Antibody side chains at the surface of a deaminase domain

The target is a CMP/dCMP-type deaminase domain-containing protein from Hyphomicrobiales.

Target sequence: MNDTELMALAQRAAGGSPNRVRQVGAAVFLCDGGEPIAACNTFPAGVADLDWRHEGDGRFVWIEHAERNAVYAAARAGRALDGATLATSFFPCIDCARAIVQTGIVRLVTPEPALEDPVWGTAFLRSRVILEEGGVELAFL

Its site combines helical residues, including D57, R59, F60, W120 and R126, with loops carrying R22, F90 and E116 through V119.

The binder is an antibody Fv, numbered sequentially along each chain. All structures and outcomes here are computed predictions, not measurements.

Starting binder, our current lead: VH: QITLKESGPTLVKPTQTLTLTCTVSGFSLIYSEINWIRQPPGKALEWLGVITRDGETAYNAAFMSRLTITKDNSKNQVVLTMNNMDPVDTATYYCANSLGDYYFIGFEYWGQGTLVTVSS VL: DIQMTQSPSSLSASVGDRVTITCKASQDISNKLAWYQQKPGKAPKLLIYDASTRLTGVPDRFSGSGYGTDFTFTISSLQPEDIATYFCQQVKKGPLTFGQGTKLEIK

Backbone model:
């Protein structure tokens, strides 16, 4: 599966997100050659999608990131991520960058990070450093 | 309901230090940044700087030698300190934020603003 | 720094008119542009981000377009409550910079 096809899966997965601000998708192609795993930013399984959980800072409390949901879906399926390629529809945050490194993913297909953003740029720069030092190849689409 | 409110002195003498407090409600500072923006009378808005949810700061270079932004997450407060005030610093001062993820879209939420006059 | 230049600086129009305001960036900002409405004595209100995306709750008579350096804000049919000053802002990189504003009045 090439980078463009995997990104398309991630972008389609974003469409399933119940988040009201930003819908994010992720798709991982594992070395076992099985079907890719796709995920979006959503409530953890069994956690109710309630209106008040979207209010204020609720999405930071109740909604899990697409990247980590893909990682957790692989874990629940007993499928190893070592050597895998991940595509994300947005550049990963610091927490997700650490998860990507620690699971053995070796290639990330993602949009270019907004490094010049005065609000987010430092966080994206740190994510990039974590990914690069962790040996994750970055492919920008 | 998300609110931001600026408080502090409305009159400052030249050379004195301005201290303004932004008090927030309806969200936690561990999830969001706070920006300070000012508007001199009849002039364009000027971005002063930001403190991120992780406590990192970035300042507009035009003000950075005089400017400090700090926060206390437990008090829901962000403090702007600006040294060596001059009459040209007379402006309405705002705190503002966005509750977006992954990139900045603009300032969704603003305080009502506080007019600070710098005169002898 | 990225300079934002708005045109015109002031504008008079009648209720029902189509109003157009332009904003030019001194360098490429892709679609990273926001539009604000500010009424006298009030804080700015975000209307449009990413050049063309309306914030939830913003009436559809407000629209934006553009990419790169040249941007347009349009009110398709001016209403009496639209009397305000309108600002553009680039959000591509720091320092975040604003246009000087366009004061809109009803004839």
């Amino acid at each position: 599966m090439n980078d463009t096809e995997l990104m398309a899966l991630a972008q389609r997965a974003a469409g399933g997100s119940p988040n009201r601000v930003r819908q994010v998708g992720a798709a991982v192609f594992l070395c076992d050659g099985g079907e890719p795993i796709a995920a979006c930013n959503t409530f953890p399984a069994g956690v109710a999608d309630l209106d008040w959980r979207h209010e204020g800072d609720g999405r930071f409390v109740w909604i899990e990131h697409a990247e980590r949901n893909a990682v957790y879906a692989a874990a629940r399926a007993g499928r190893a991520l070592d050597g895998a390629t991940l595509a994300t529809s947005f550049f990963p945050c610091i927490d997700c960058a650490r998860a990507i490194v620690q699971t053995g993913i070796v290639r990330l297909v993602t949009p270019e990070p907004a490094l010049e953003d005065p609000v987010w740029g430092t966080a994206f720069l740190r994510s990039r450093v974590i990914l690069e030092e962790g040996g994750v190849e970055l492919a920008f689409l | 309901q998300i609110t931001l409110k600026e408080s502090g002195p409305t009159l400052v003498k030249p050379t004195q230090t301005l201290t303004l407090t932004c008090t927030v409600s309806g969200f936690s500072l561990i999830y969001s940044e706070i920006n300070w923006i000012r508007q001199p009378p009849g002039k364009a808005l000027e971005w002063l700087g930001v403190i991120t949810r992780d406590g990192e700061t970035a300042y507009n270079a035009a003000f950075m030698s005089r400017l400090t932004i700090t926060k206390d997450n437990s008090k829901n407060q962000v403090v702007l300190t600006m040294n060596n005030m001059d009459p040209v610093d007379t402006a309405t001062y705002y705190c503002a934020n966005s509750l977006g993820d992954y990139y900045f879209i603009g300032f969704e939420y603003w305080g009502q603003g506080t007019l600070v006059t710098v005169s002898s | 720094d990225i300079q934002m230049t708005q045109s015109p600086s002031s504008l008079s129009a009648s209720v029902g008119d189509r109003v157009t305001i332009t904003c030019k960036a001194s360098q490429d900002i892709s679609n990273k542009l926001a539009w604000y409405q500010q009424k006298p004595g009030k804080a700015p209100k975000l209307l449009i981000y990413d050049a063309s995306t309306r914030l939830t709750g913003v009436p559809d008579r407000f629209s934006g377009s553009g990419y790169g350096t040249d941007f347009t804000f349009t009110i398709s049919s001016l209403q009496p409550e639209d009397i305000a000053t309108y600002f553009c802002q680039q959000v591509k990189k720091g320092p975040l910079t604003f246009g000087q504003g366009t004061k809109l009045e009803i004839k």

1. Q: Heavy D101 makes a backbone hydrogen bond with target R22. What follows from swapping D to I at position 101? A: The modelled interface deteriorates sharply, leaving no reliable pose. Isoleucine keeps the backbone groups, so the acidic side chain probably matters near the target's arginines.

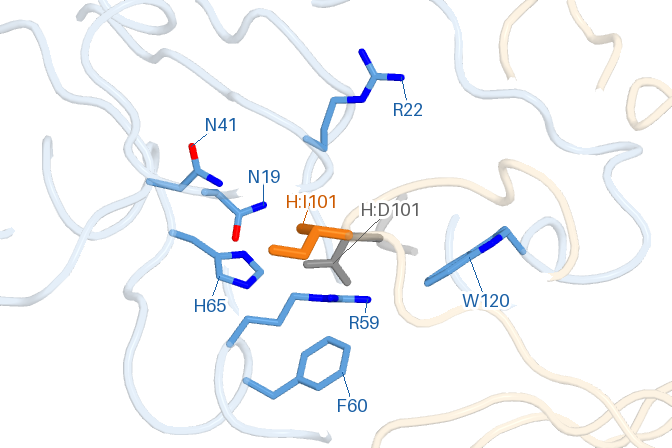
D (gray) to I (orange) at heavy 101, with target R22, R59 and H65 in blue. Throughout, dashed lines are the polar contacts of just the one model drawn; only those that persist from model to model count as bonds in the text.

2. Q: Heavy E56 forms a salt bridge with target R126. Heavy Y102 touches target R22, V24 and F90 and hydrogen-bonds to H65, while heavy F104 meets target D117 and V119. What if we swap E to M at position 56, Y to F at 102 and F to Y at 104? A: Computed binding goes far down. No placement is dependable; the lost charge or either hydroxyl change could be responsible.

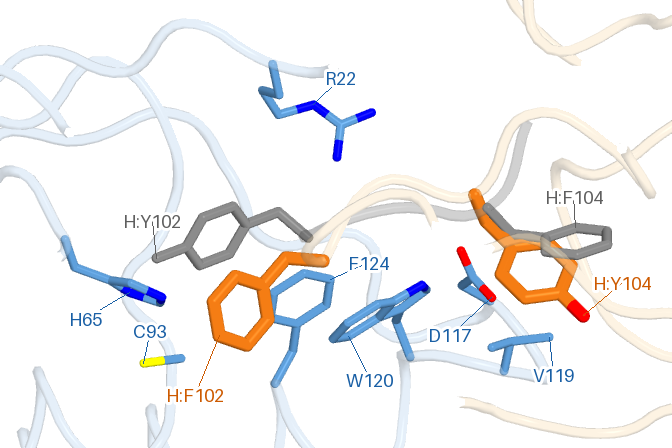
Y to F at heavy 102 and F to Y at 104, overlaid on the earlier pose, with target H65 and V119.

3. Q: Heavy R53 rests against target W120. How does R to H at position 53 fare? A: This mutant is a poorer predicted binder. Its pose is uncertain, but histidine may be too short to lie along the tryptophan ring.

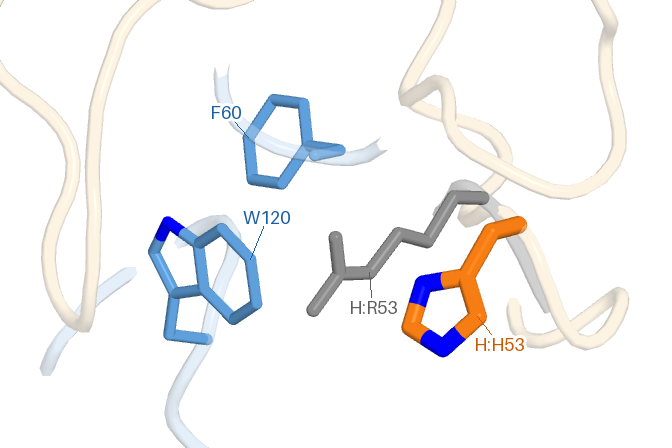
R to H at heavy 53, with target F60 and W120.

4. Q: Heavy F27 touches target D57. What does F to L at position 27 do? A: It is predicted to destabilize the complex. New contacts are unclear, though the aromatic ring may help shape the first heavy loop.

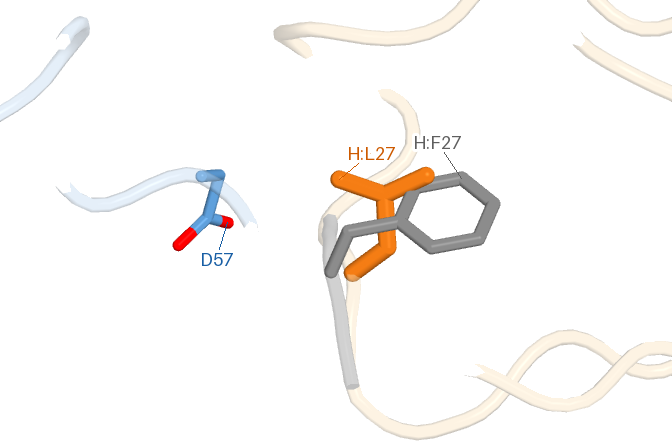
F to L at heavy 27, beside target D57.

5. Q: Heavy E56 pairs with target R126, and heavy I105 grazes target R22. What about E to Y at position 56 with I to D at 105? A: Computed binding goes down, and the pose is unsettled. Losing the salt bridge is a plausible cause, but neither swap is isolated.

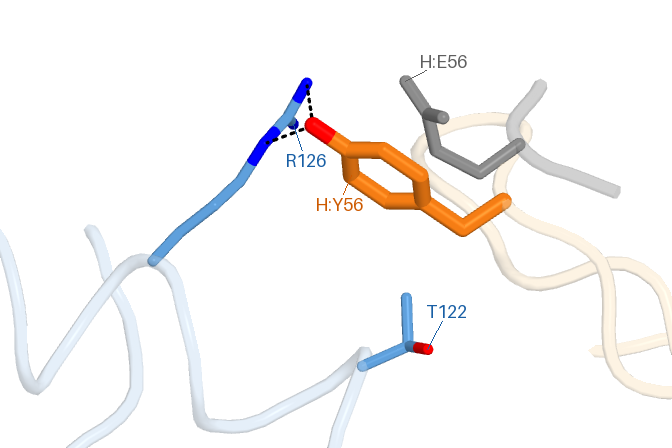
E to Y at heavy 56, with target T122 and R126.

6. Q: Heavy Y102 bonds to target H65, heavy F104 covers target V119, and light K92 brushes target E116 and D117. What comes of Y to I at heavy position 102, F to Y at heavy 104 and K to R at light 92? A: A much poorer predicted binder results, with no trustworthy placement. Tyrosine at 104, shared with mutant 2, is a suspect but is never tested alone.

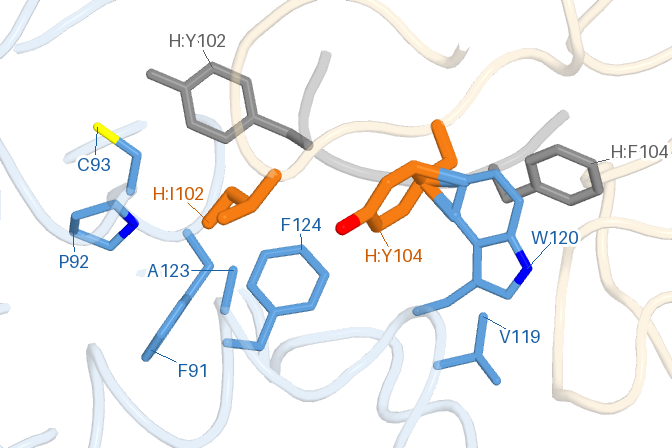
Y to I at heavy 102 and F to Y at 104, with target V119, W120 and F124.

7. Q: Heavy L99 touches target G56 and makes a backbone hydrogen bond with R59; heavy G100 skims target residues including R22 and W120. How do L to I at position 99 and G to S at 100 fare? A: The modelled interface deteriorates. No clear pose emerges; branching near the backbone at 99 might disturb the loop.

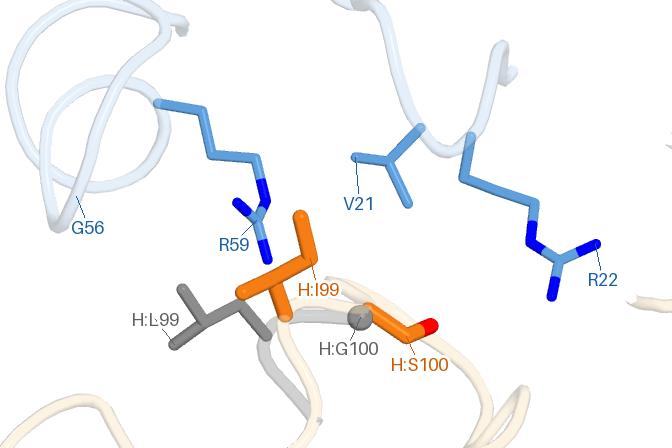
L to I at heavy 99 and G to S at 100, with target G56 and R59.

8. Q: Heavy S28 makes a backbone hydrogen bond with target D57. What happens with S to I at position 28? A: Computed binding goes down. The placement is doubtful, but a bulky nonpolar group probably suits the neighboring acid less than a small hydroxyl does.

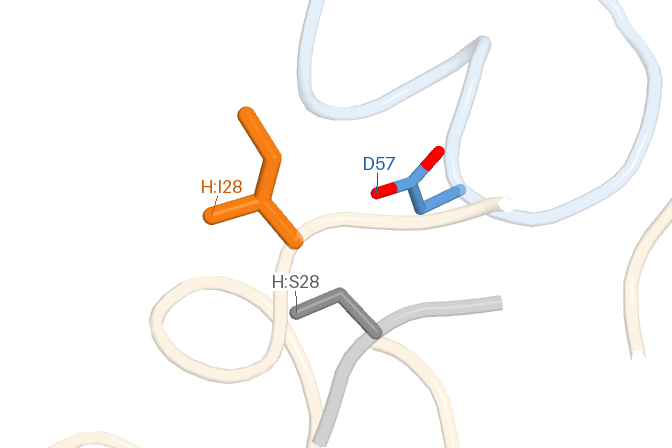
S to I at heavy 28, beside target D57.

9. Q: Heavy T52 grazes target V119, while light K32 and S52 have no lasting target contact. What of T to W at heavy position 52, K to Y at light 32 and S to T at light 52? A: Together they are predicted to destabilize the complex greatly. Tryptophan may crowd V119, though no dependable pose confirms this.

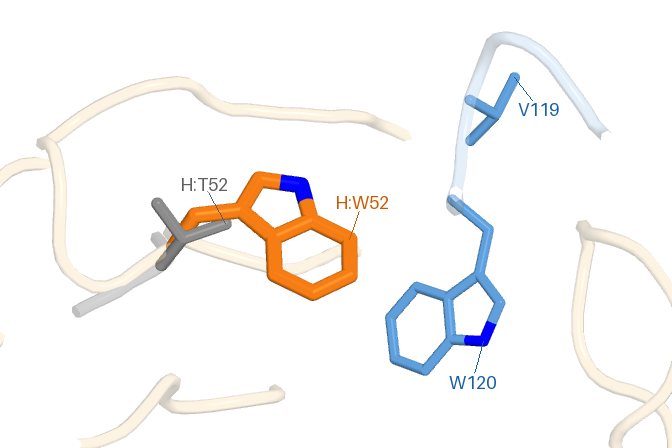
T to W at heavy 52, with target V119 and W120.

10. Q: Heavy Y102 sits among target R22, V24, H65 and F90. What does Y to R at position 102 do? A: The modelled interface improves, and this mutant becomes the current lead. Arginine forms a salt bridge with target E67, hydrogen-bonds to the F91 backbone and touches C93, W120 and F124. Its reach and charge likely explain the gain. Elsewhere, heavy V50 meets target P118, and heavy F104 loses its backbone bond to target D117.

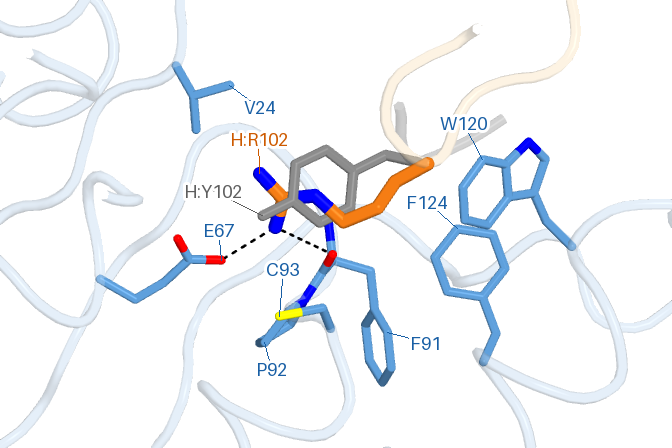
Y to R at heavy 102, with target E67, F91 and F124.

11. Q: Heavy I105 brushes target R22, and light L96 lies against target P118. How about I to N at heavy position 105 with L to Q at light 96? A: Computed binding goes down steeply, leaving the pose unresolved. Both swaps replace hydrocarbon with an amide, which may spoil nonpolar packing.

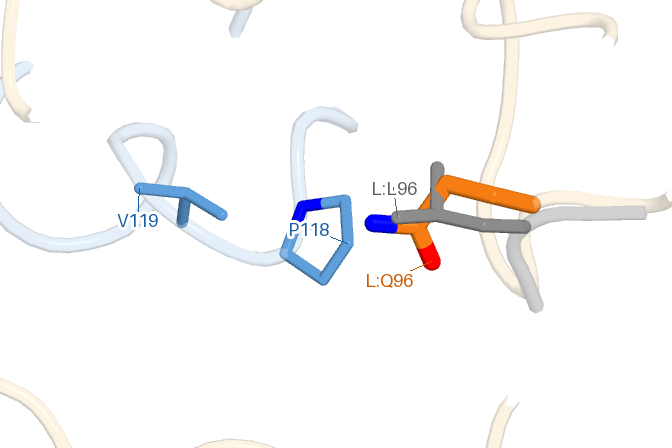
L to Q at light 96, overlaid on the earlier pose, with target P118 and V119.

12. Q: Heavy D101 now only skims target R22, H65 and W120, as light K92 does target E116 and D117. What follows D to Y at heavy position 101 with K to N at light 92? A: The modelled interface deteriorates badly. Contacts cannot be trusted, but removing D101 echoes mutant 1, suggesting its charge or small size matters.

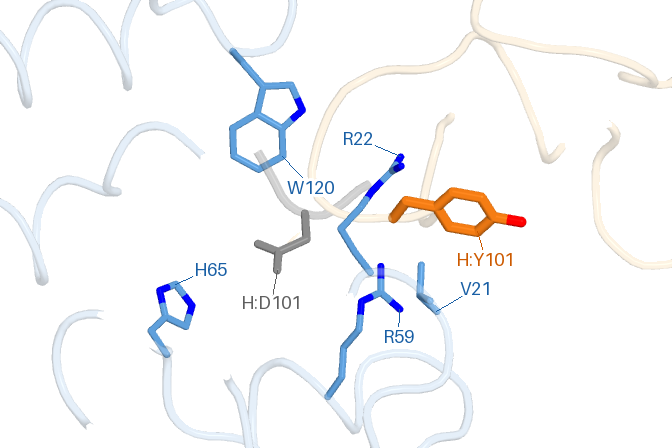
D to Y at heavy 101, overlaid on the earlier pose, with target R22 and R59.

13. Q: Heavy F104 rests on target V119, and heavy I105 grazes target R22. What do F to L at position 104 and I to V at 105 bring? A: They are predicted to stabilize the complex, and both join the current lead. L104 keeps V119 and restores the backbone bond to target D117; V105 still only grazes R22. Heavy R53, A58 and L99 gain contact with target F60, P118 and V21, respectively, while losses include heavy L99's bond to target R59. Smaller nonpolar residues may let the loop settle, though neither swap earns sole credit.

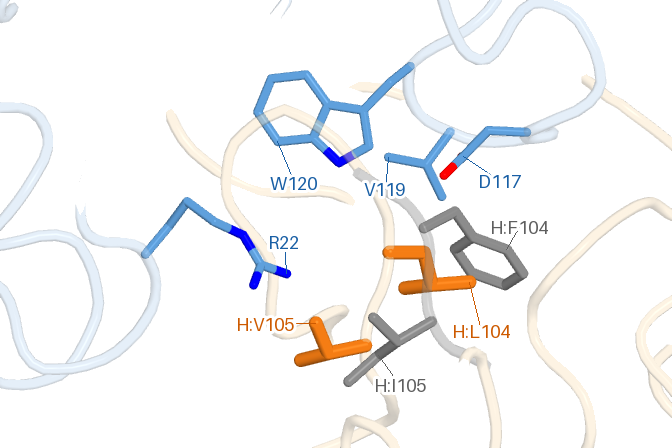
F to L at heavy 104 and I to V at 105, with target R22, D117 and V119.

14. Q: Heavy Y31 lies across target D57, F60 and V61, heavy R53 meets target F60, and heavy L99 meets target V21. What if we swap Y to I at position 31, R to Y at 53 and L to I at 99? A: This is a far poorer predicted binder, without a settled pose. Losing Y31's broad ring may contribute, as may either other swap.

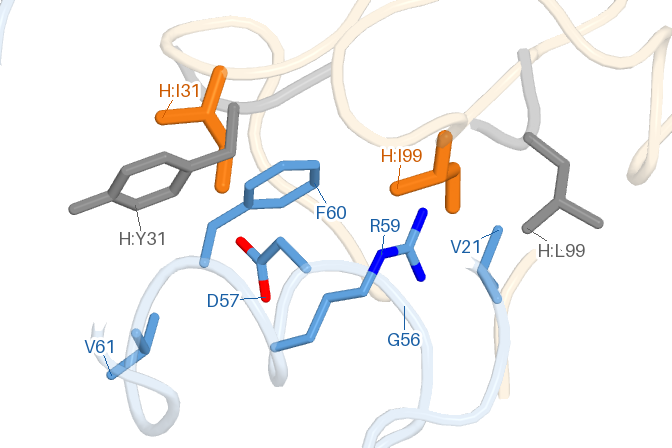
Y to I at heavy 31 and L to I at 99, with target V21, D57 and F60.

15. Q: Heavy E56 engages target T122 and R126, heavy G100 makes a backbone bond with target R59, and heavy R102 bonds to target H65, E67 and F91. How do E to D at position 56, G to S at 100 and R to Y at 102 fare? A: Computed binding goes up, making this the current lead. D56 keeps the R126 salt bridge, and heavy L99 regains its R59 bond as S100 loses its own. Y102 touches target R22, V24, F90 and F124 but lacks arginine's polar bonds. These contacts do not readily explain the gain.

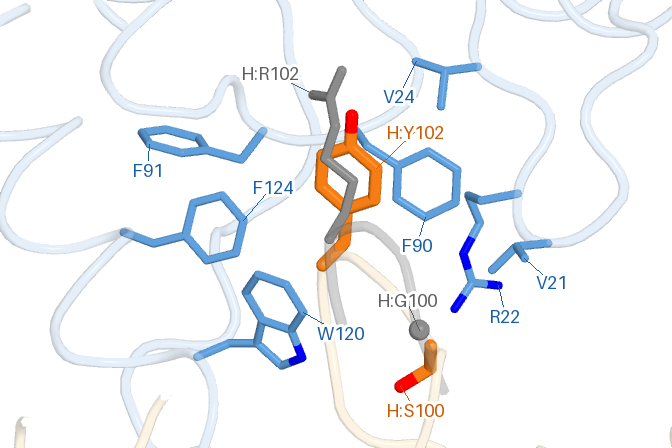
R to Y at heavy 102 and G to S at 100, with target R22, F90 and F124.

16. Q: Heavy Y31 covers target D57 and F60, heavy E33 touches target V119, and light V91 brushes target D117. What about Y to D at heavy position 31, E to D at heavy 33 and V to F at light 91? A: The modelled interface deteriorates greatly. D31 scarcely reaches F60, D33 keeps V119, and light F91 has no lasting contact. Despite new packing around target G56 and D57, heavy D101 loses a salt bridge to target R59, and heavy L104 its bond to D117. Replacing a ring with an acid beside D57 plausibly contributes.

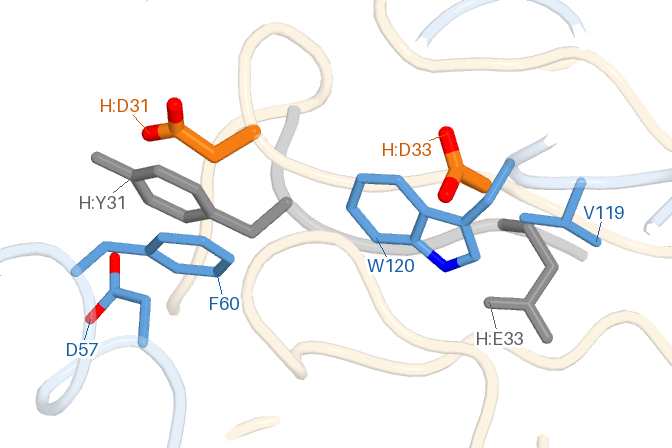
Y to D at heavy 31 and E to D at 33, with target D57, F60 and V119.

17. Q: Heavy T52 now sits against target V119. What does T to Y at position 52 do? A: It is predicted to destabilize the complex severely. The pose is unreliable, but as in mutant 9, a large ring probably lacks room.

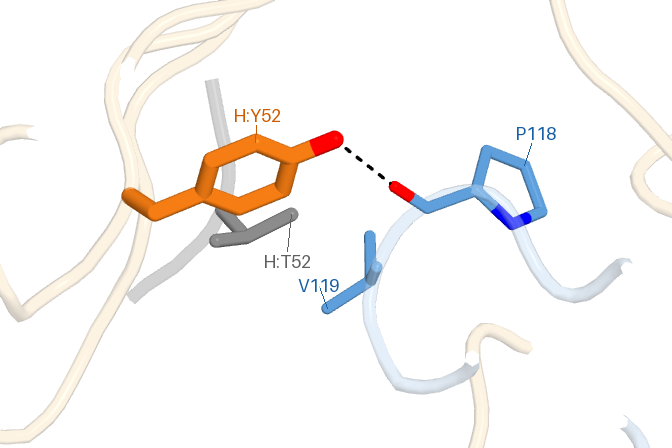
T to Y at heavy 52, with target P118 and V119.

Mutant 15 is the best overall, a far better predicted binder than the start. It differs by four heavy swaps: E to D at position 56, G to S at 100, F to L at 104 and I to V at 105.

Final binder: VH: QITLKESGPTLVKPTQTLTLTCTVSGFSLIYSEINWIRQPPGKALEWLGVITRDGDTAYNAAFMSRLTITKDNSKNQVVLTMNNMDPVDTATYYCANSLSDYYLVGFEYWGQGTLVTVSS VL: DIQMTQSPSSLSASVGDRVTITCKASQDISNKLAWYQQKPGKAPKLLIYDASTRLTGVPDRFSGSGYGTDFTFTISSLQPEDIATYFCQQVKKGPLTFGQGTKLEIK

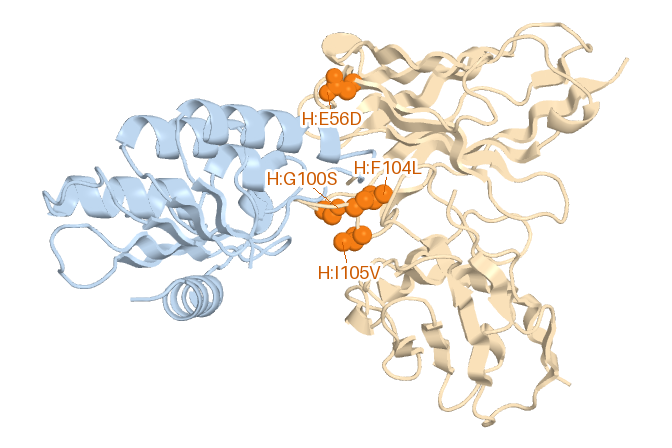
The final complex, target pale blue and binder pale orange, with side chains changed from the start as orange spheres.

The predictions favor an interface centered on the third heavy loop: aspartate at 101 for target R22 and R59, tyrosines at 102 and 103 against target R22 and F90, and modest nonpolar residues at 104 and 105. Arginine also suits 102, reaching target E67 and outperforming tyrosine as a single swap.

Around that loop, they favor an acid at heavy 56 for target R126, and heavy F27, S28 and Y31 near target D57. Heavy W47 and V50 and light L96 give target P118 nonpolar cover, while heavy E33 and compact T52 meet target V119.

They disfavor large rings at heavy 52, isoleucine at heavy 28 or 101, leucine at heavy 27 and histidine at heavy 53. With less certainty, since these swaps came in groups, they also disfavor isoleucine at heavy 99, tyrosine at heavy 104, an acid at heavy 31, and polar residues at heavy 105 or light 96.